# Substitutions in a minibinder against a UPF0033 protein

The target is a UPF0033 domain-containing protein from Bacillota.

Target sequence: MTKEVDARGQACPKPVIMTKNSLNEITDGTITTIVDNEVAKENVIKLVKSLGFNYKVDKSSDSEFYVHITKGDGEKEDAPATCPPNIFKDMTIVFGSDKLGQGSDELGKILVKGFIYSLTEAIPYPATLVFLNSGVNLTTEGSEVIEDLKKLEEQGVEILTCGTCLDFYGIEDKLKVGEVSNMYTIVEKIKNAANTVTF

Starting binder sequence: SPKKRAFKFESPERELYVRVFFAESGEYSFFVKKGREMYRYPLIPEEDVRELVEIVAEAEGLPELLEEFERWLRAVKQ

Computed backbone of the complex, before any changes:
């Protein structure tokens, strides 16, 4: 069975959903999803790979891509992924204080603000930010970085603040971004990331 | 009592981590890590995030992912 899915002009994630729904309508056969940009193409490819189906891409123009998907084929599904757009890194950044670096406290406070602002502009984003010790002052009331951190959180960055640390500073009810976490979860984020950077 | 704005699901044996964040806009940000691959869909409507969770649950053979997500979704909307 062969079907076309015309997903041109559809905003993310509609091309993925339309493709999935069409694949569910057949037992075996070929689905061709048509998309009009690279991001939509890569997202359809990610879906197909996650479902274990074979695929082939034909580019007709800079604004027209055909993703041919075969369902019911017993062929290999471990073809290497092309480098898709990746706006996330498997990276955990730990802020062990409200100052970036060792030396002048005044400079360190200036630098931590600049660093967090730069994270909002530097794609790909880290997957997780962790705030420990005096670093919990960055995620609570009065912090100058709350709006930048909220921007990251809304983009899907996980923001974790040490609960024991919040209790020590008496500000457990003042968290303004992210969520309260515990040391076990924080250790898992640090250990299991591909890269961890600690400040 | 504040609502828990993030849904999280882990399956270490599947190398799977799924996270959904309910933003102040009323939209949802979807994140998934499978092994070394990560992808997300920021600020999408409820219908679309539900479909994406269903897709992952089906692909991984984990119906409990969808069940837990639906429970969280009802709670976060109250």
């Amino acid at each position: 069975m062969t079907k076309e899915v015309d997903a041109r002009g559809q905003a993310c994630p509609k091309p993925v959903i339309m493709t999935k729904n069409s694949l569910n309508e057949i037992t075996d056969g070929t689905i061709t999803t048509i998309v009009d940009n690279e991001v939509a193409k890569e997202n359809v490819i990610k879906l197909v790979k996650s479902l274990g189906f074979n695929y082939k891409v034909d580019k007709s123009s800079d604004s027209e891509f055909y993703v041919h998907i075969t369902k019911g084929d017993g062929e290999k599904e471990d073809a290497p992924a092309t480098c898709p757009p990746n706006i996330f890194k498997d990276m955990t950044i730990v802020f062990g204080s409200d100052k970036l670096g060792q030396g002048s406290d005044e400079l360190g406070k200036i630098l931590v603000k600049g660093f967090i602002y730069s994270l909002t502009e530097a794609i790909p984003y880290p997957a997780t930010l962790v705030f420990l010790n005096s670093g919990v002052n960055l995620t609570t009331e009065g912090s100058e970085v709350i709006e930048d951190l909220k921007k990251l959180e809304e983009q899907g960055v996980e923001i974790l603040t040490c609960g024991t640390c919040l209790d020590f500073y008496g500000i457990e009810d003042k968290l303004k971004v992210g969520e309260v976490s515990n040391m076990y979860t924080i250790v898992e984020k640090i250990k299991n990331a591909a890269n961890t950077v600690t400040f | 009592s504040p609502k828990k704005r993030a849904f999280k699901f882990e399956s270490p044996e599947r190398e799977l981590y799924v996270r959904v964040f309910f933003a102040e806009s009323g939209e949802y940000s979807f994140f998934v890590k499978k092994g070394r691959e990560m992808y997300r869909y920021p600020l999408i409507p409820e219908e679309d995030v539900r479909e994406l969770v269903e897709i992952v649950a089906e692909a991984e053979g984990l119906p409990e992912l969808l069940e837990e997500f639906e429970r969280w979704l009802r709670a976060v909307k109250q």

All structures and binding changes here are computed and scored by a model, not measured experimentally.

## Design 1: Gly40 and Met55

With glycine in place of Arg40 and methionine in place of Ile55, predicted binding is greatly improved. The arginine lay against target Ile87 and Phe88 and hydrogen-bonded to Gln155, whereas glycine only grazes the first two. Methionine keeps contact with target Lys20 and trades Leu47 for Ala81. Removing a bulky side chain may let the binder's sheet settle, although neither substitution is tested alone. This design becomes the parent sequence.

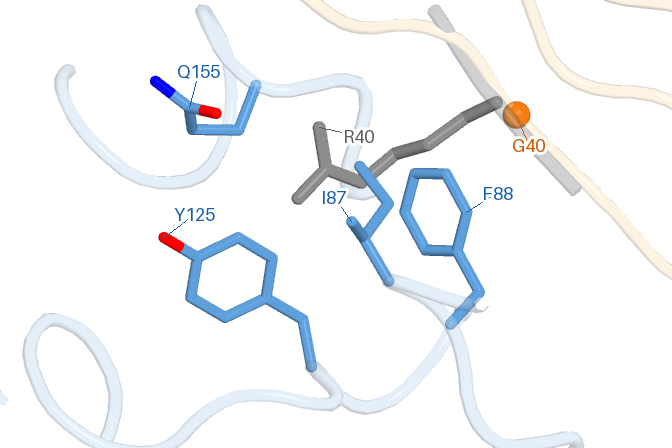
Glycine (orange) in place of Arg40 (gray), with target Ile87, Phe88, Tyr125 and Gln155 (blue). Throughout, dashed lines are the polar contacts of just the one model drawn; only those that persist from model to model count as bonds in the text.

## Design 2: Gln23 and Gln41

Glutamine in place of both Ala23 and Tyr41 is predicted to be very damaging. Gln23 adds a hydrogen bond to the backbone of target Glu153, but Gln41 loses the tyrosine's contacts with target Cys12, Pro13 and Cys83. The binder also shifts, and either substitution could be responsible. The parent sequence stays.

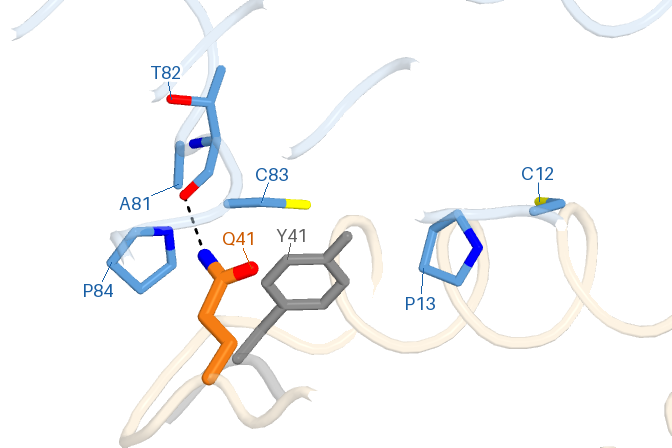
Glutamine in place of Tyr41, with target Cys12, Pro13 and Cys83.

## Design 3: Lys19 and Arg58

Lysine in place of Arg19, with arginine in place of Glu58, is inferior by the score. Lysine retains a hydrogen bond to the backbone of target Gly156 but loses the one to Ala127 and the salt bridge to Glu158, suggesting that arginine's broad, charged tip matters. Arg58, being positive, cannot keep the salt bridge to target Lys20. Neither is kept.

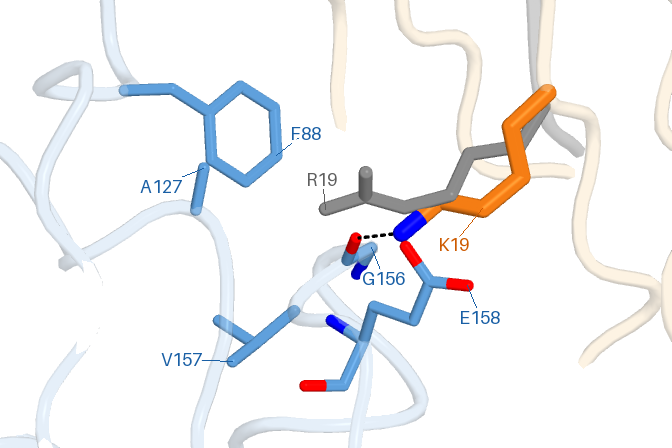
Lysine in place of Arg19, with target Ala127, Gly156 and Glu158.

## Design 4: Asn21 and Asp55

Predicted binding is sharply reduced by asparagine in place of Phe21 and aspartate in place of Met55. The phenylalanine covered target Glu153 and Glu154, and the methionine met target Lys20 and Ala81. Their short, polar replacements hardly reach the target, so lost surface contact is a plausible cause. Both are dropped.

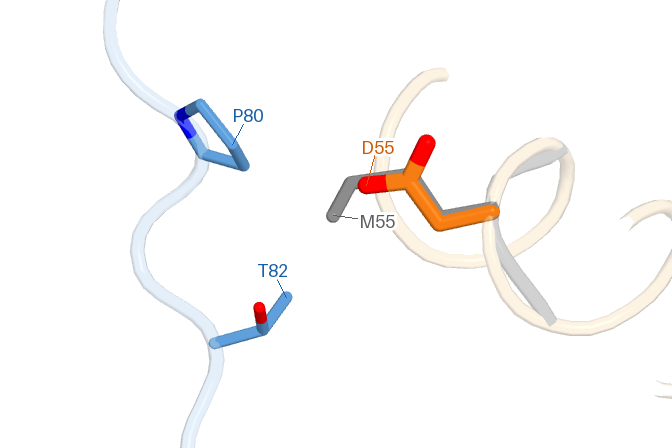
Aspartate in place of Met55, with target Pro80 and Thr82 and the old binder overlaid on the new pose.

## Design 5: Thr19 and Phe39

Threonine in place of Arg19, alongside phenylalanine in place of Tyr39, is predicted to be very harmful. Short and uncharged, threonine loses the arginine's links to target Ala127, Gly156 and Glu158. Phe39 gives up a hydrogen bond to the backbone of target Ala81 and lies against Lys46 instead. Either loss could contribute, and the parent sequence stands.

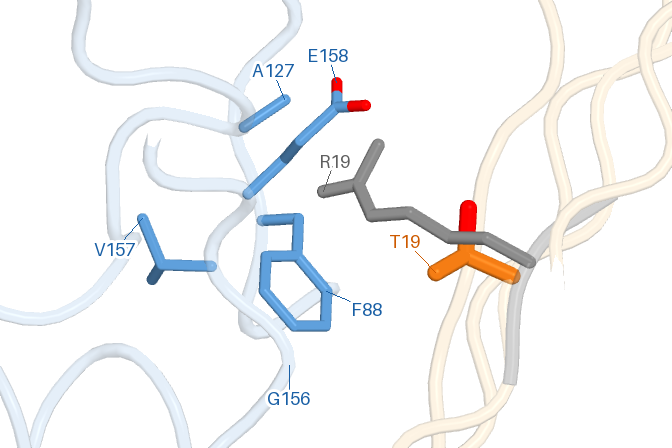
Threonine in place of Arg19, with target Ala127, Gly156 and Glu158.

## Design 6: Arg12 and Met31

The design with arginine in place of Pro12 and methionine in place of Phe31 is superior by the score. Where proline made no lasting contact, Arg12 reaches from its loop to form a salt bridge with target Glu188. Met31 stays against target Phe88 but leaves Ala127. The new charge pair is a plausible explanation, though its effect is not isolated. Both substitutions join the parent sequence.

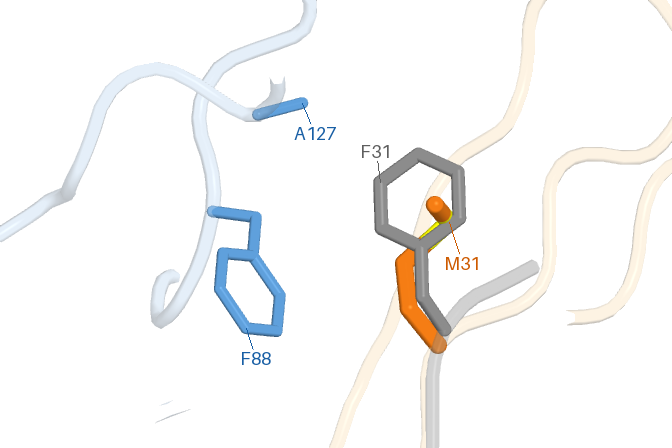
Methionine in place of Phe31, with target Phe88 and Ala127.

## Design 7: Gln43 and Ala51

Glutamine in place of Leu43 and alanine in place of Glu51 reduce predicted binding. Binder position 43 only skims the target either way, and Ala51 still meets target Ile17, so the local contacts explain little. Elsewhere, binder Ser29 loses its hydrogen bond to target Glu154, and binder Ile44 leaves target Pro13. The pair is set aside.

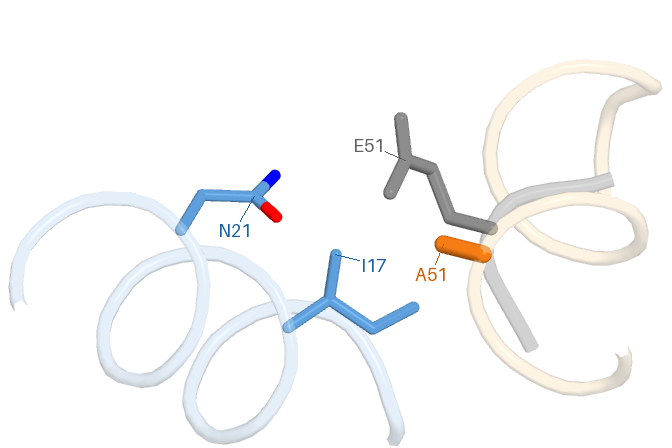
Alanine in place of Glu51, with target Ile17 and Asn21.

## Design 8: His29 and Met40

Histidine in place of Ser29, with methionine in place of Gly40, is far inferior by the score. Histidine preserves the hydrogen bond to the backbone of target Glu154. Met40 reaches target Phe88, while binder Met31 loses contact with that ring. The larger side chains may crowd this part of the sheet, and neither is carried forward.

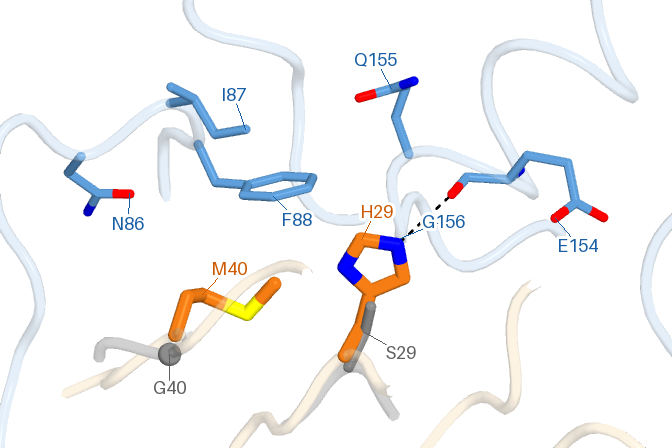
Histidine in place of Ser29 and methionine in place of Gly40, with target Phe88, Glu154 and Gln155.

## Design 9: Arg29 and Lys51

Arginine in place of Ser29 and lysine in place of Glu51 are together predicted to be highly damaging. Arg29 contacts target Ile87, Phe88 and Gln155, much as binder Arg40 once did, hinting that bulk is unwelcome here even when it adds contacts. Lys51 reverses a charge but still rests on target Ile17. The parent sequence is retained.

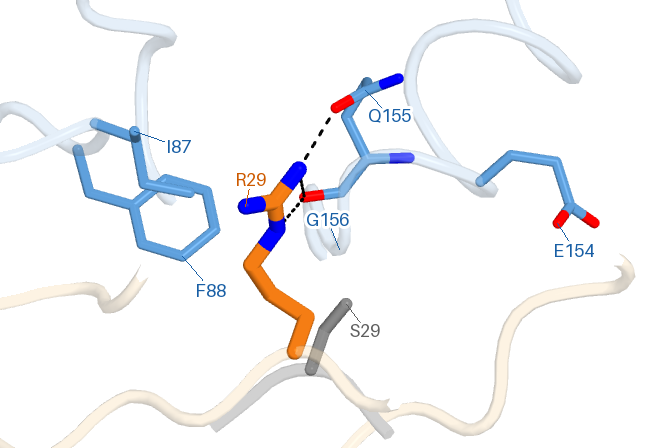
Arginine in place of Ser29, with target Ile87, Phe88 and Gln155.

## Design 10: Phe43 and Met44

With phenylalanine in place of Leu43 and methionine in place of Ile44, predicted binding is reduced. The ring makes fuller contact with target Glu154 and Gln155, and Met44 remains on target Pro13. However, binder Ser29 loses its hydrogen bond and binder Arg19 its salt bridge to target Glu179, which may outweigh the gain. Neither is adopted.

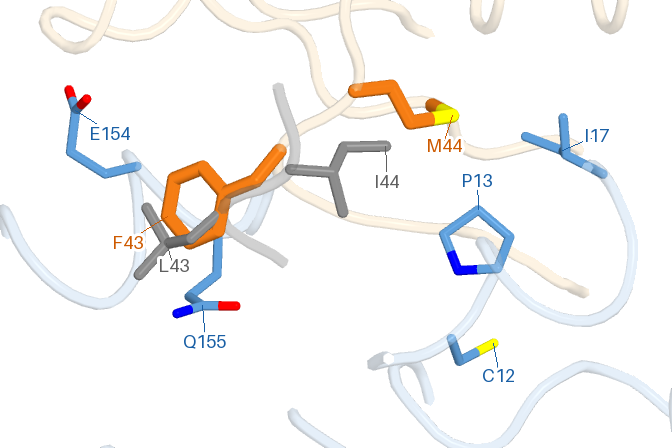
Phenylalanine in place of Leu43 and methionine in place of Ile44, with target Pro13, Glu154 and Gln155.

## Design 11: Ala5 and Arg41

Alanine in place of Arg5, with arginine in place of Tyr41, is predicted to be tolerated, scoring about the same. Arg5 had only brushed target Glu154. Arg41 gives up the tyrosine's contacts with target Cys12 and Pro13, and the binder shifts, gaining a backbone hydrogen bond from its Gly40 to target Asn86. The new pose may compensate for the missing ring. The parent sequence stays.

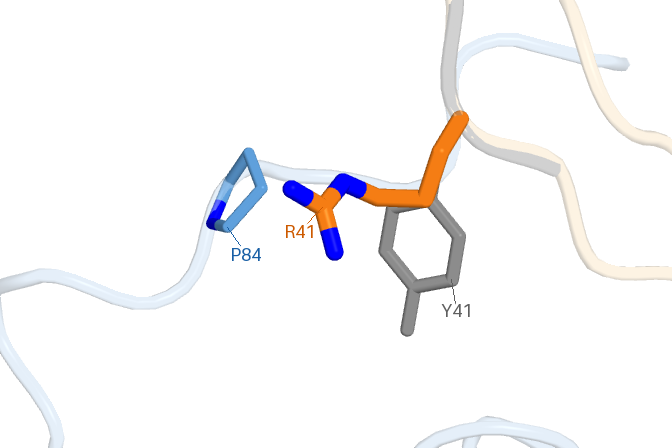
Arginine in place of Tyr41, with target Pro84 and the old binder overlaid on the new pose.

## Design 12: Tyr21 and Asn58

Predicted binding is essentially unchanged by tyrosine in place of Phe21 and asparagine in place of Glu58. Tyrosine keeps the ring contacts and adds a hydrogen bond to target Glu153, while Asn58 loses the salt bridge to target Lys20. These effects may be small or may cancel. Neither substitution is retained.

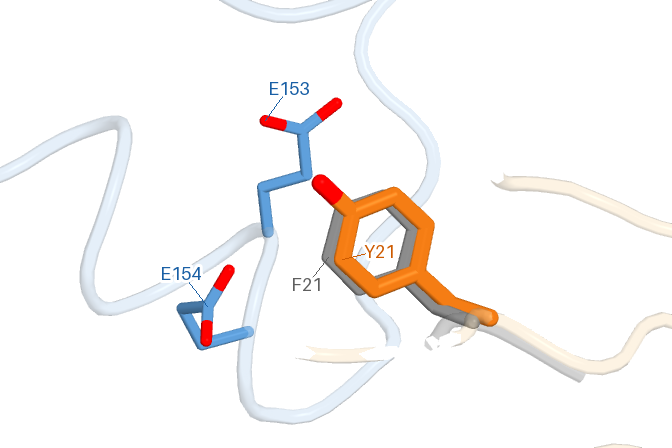
Tyrosine in place of Phe21, with target Glu153 and Glu154.

## Design 13: Leu31 and Ile42

Leucine in place of Met31, combined with isoleucine in place of Pro42, is predicted to be harmful. Both touch target Phe88, and Ile42 keeps the proline's contacts with target Ile87 and Gln155. The losses lie elsewhere: binder Tyr17 and Ser29 no longer hydrogen-bond to target Glu158 and Glu154, respectively. Perhaps the branched side chains nudge the sheet. Both are discarded.

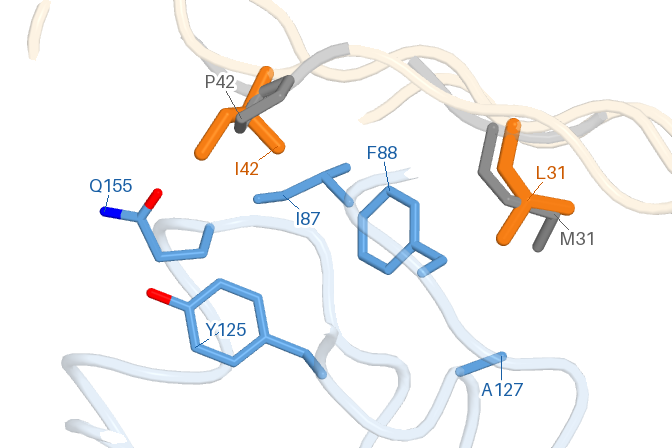
Isoleucine in place of Pro42 and leucine in place of Met31, with target Ile87, Phe88 and Gln155.

## Design 14: Asn23 and Tyr38

Asparagine in place of Ala23 and tyrosine in place of Met38 give a design far inferior by the score. Asn23 gains hydrogen bonds to target Glu154, and Tyr38 adds target Phe88 and Lys89 to the methionine's contacts. Yet binder Phe21 and Ser29 lose contacts with that same glutamate, so the larger residues may displace existing interactions. The parent sequence stands.

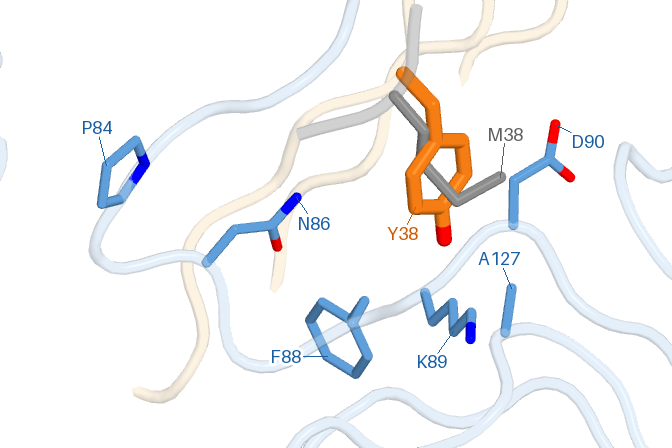
Tyrosine in place of Met38, with target Phe88, Lys89, Asp90 and Ala127.

## Design 15: Glu6 and Phe39

Glutamate in place of Ala6, with phenylalanine in place of Tyr39, greatly reduces predicted binding. Glu6 brings negative charge close to target Glu158 and Glu179, and binder Arg19 loses its salt bridges to both. Repulsion is a likely cause. Phe39 merely grazes target Asn86, but it also appears in design 5 and cannot be ruled out. Neither is kept.

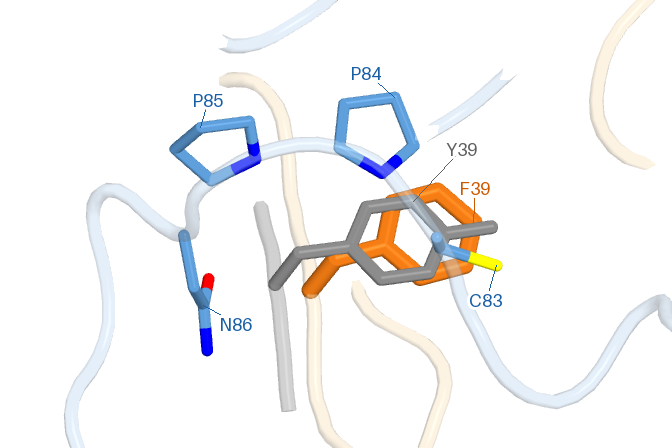
Phenylalanine in place of Tyr39, with target Cys83, Pro84, Pro85 and Asn86.

## What the predictions favor

Design 6 is the best overall, far superior to the start by the score, with a confidently predicted interface. It carries Arg12, Met31, Gly40 and Met55.

Final binder sequence: SPKKRAFKFESRERELYVRVFFAESGEYSFMVKKGREMYGYPLIPEEDVRELVEMVAEAEGLPELLEEFERWLRAVKQ

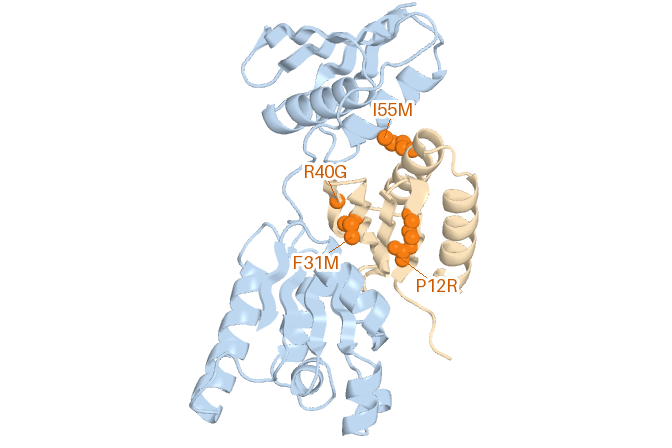
The final complex, with the target pale blue, the binder pale orange and side chains that differ from the start as orange spheres.

Because the substitutions come in pairs, preferences at single positions are inferences. The predictions favor positive charge facing the target's acidic residues: binder Lys8 and Arg19 at target Glu158 and Glu179, and binder Arg12 at target Glu188. Binder Tyr17 supports this patch with a hydrogen bond.

On the binder's sheet, they favor an aromatic ring at position 21, flexible methionines at 31 and 38, proline at 42, and small residues at 23, 29 and 40. Against target Pro13, Ile17 and Lys20, they favor largely hydrophobic contact from binder Tyr41, Ile44, Leu52 and Met55, although the tyrosine is replaceable in one shifted pose. Nearby, binder Glu47 and Asp48 pair with target Lys14.

The predictions argue against an acid at binder position 6, shorter side chains at 19, small polar residues at 21 and 55, and added bulk facing target Phe88, Glu154 and Gln155, even where it makes new contacts.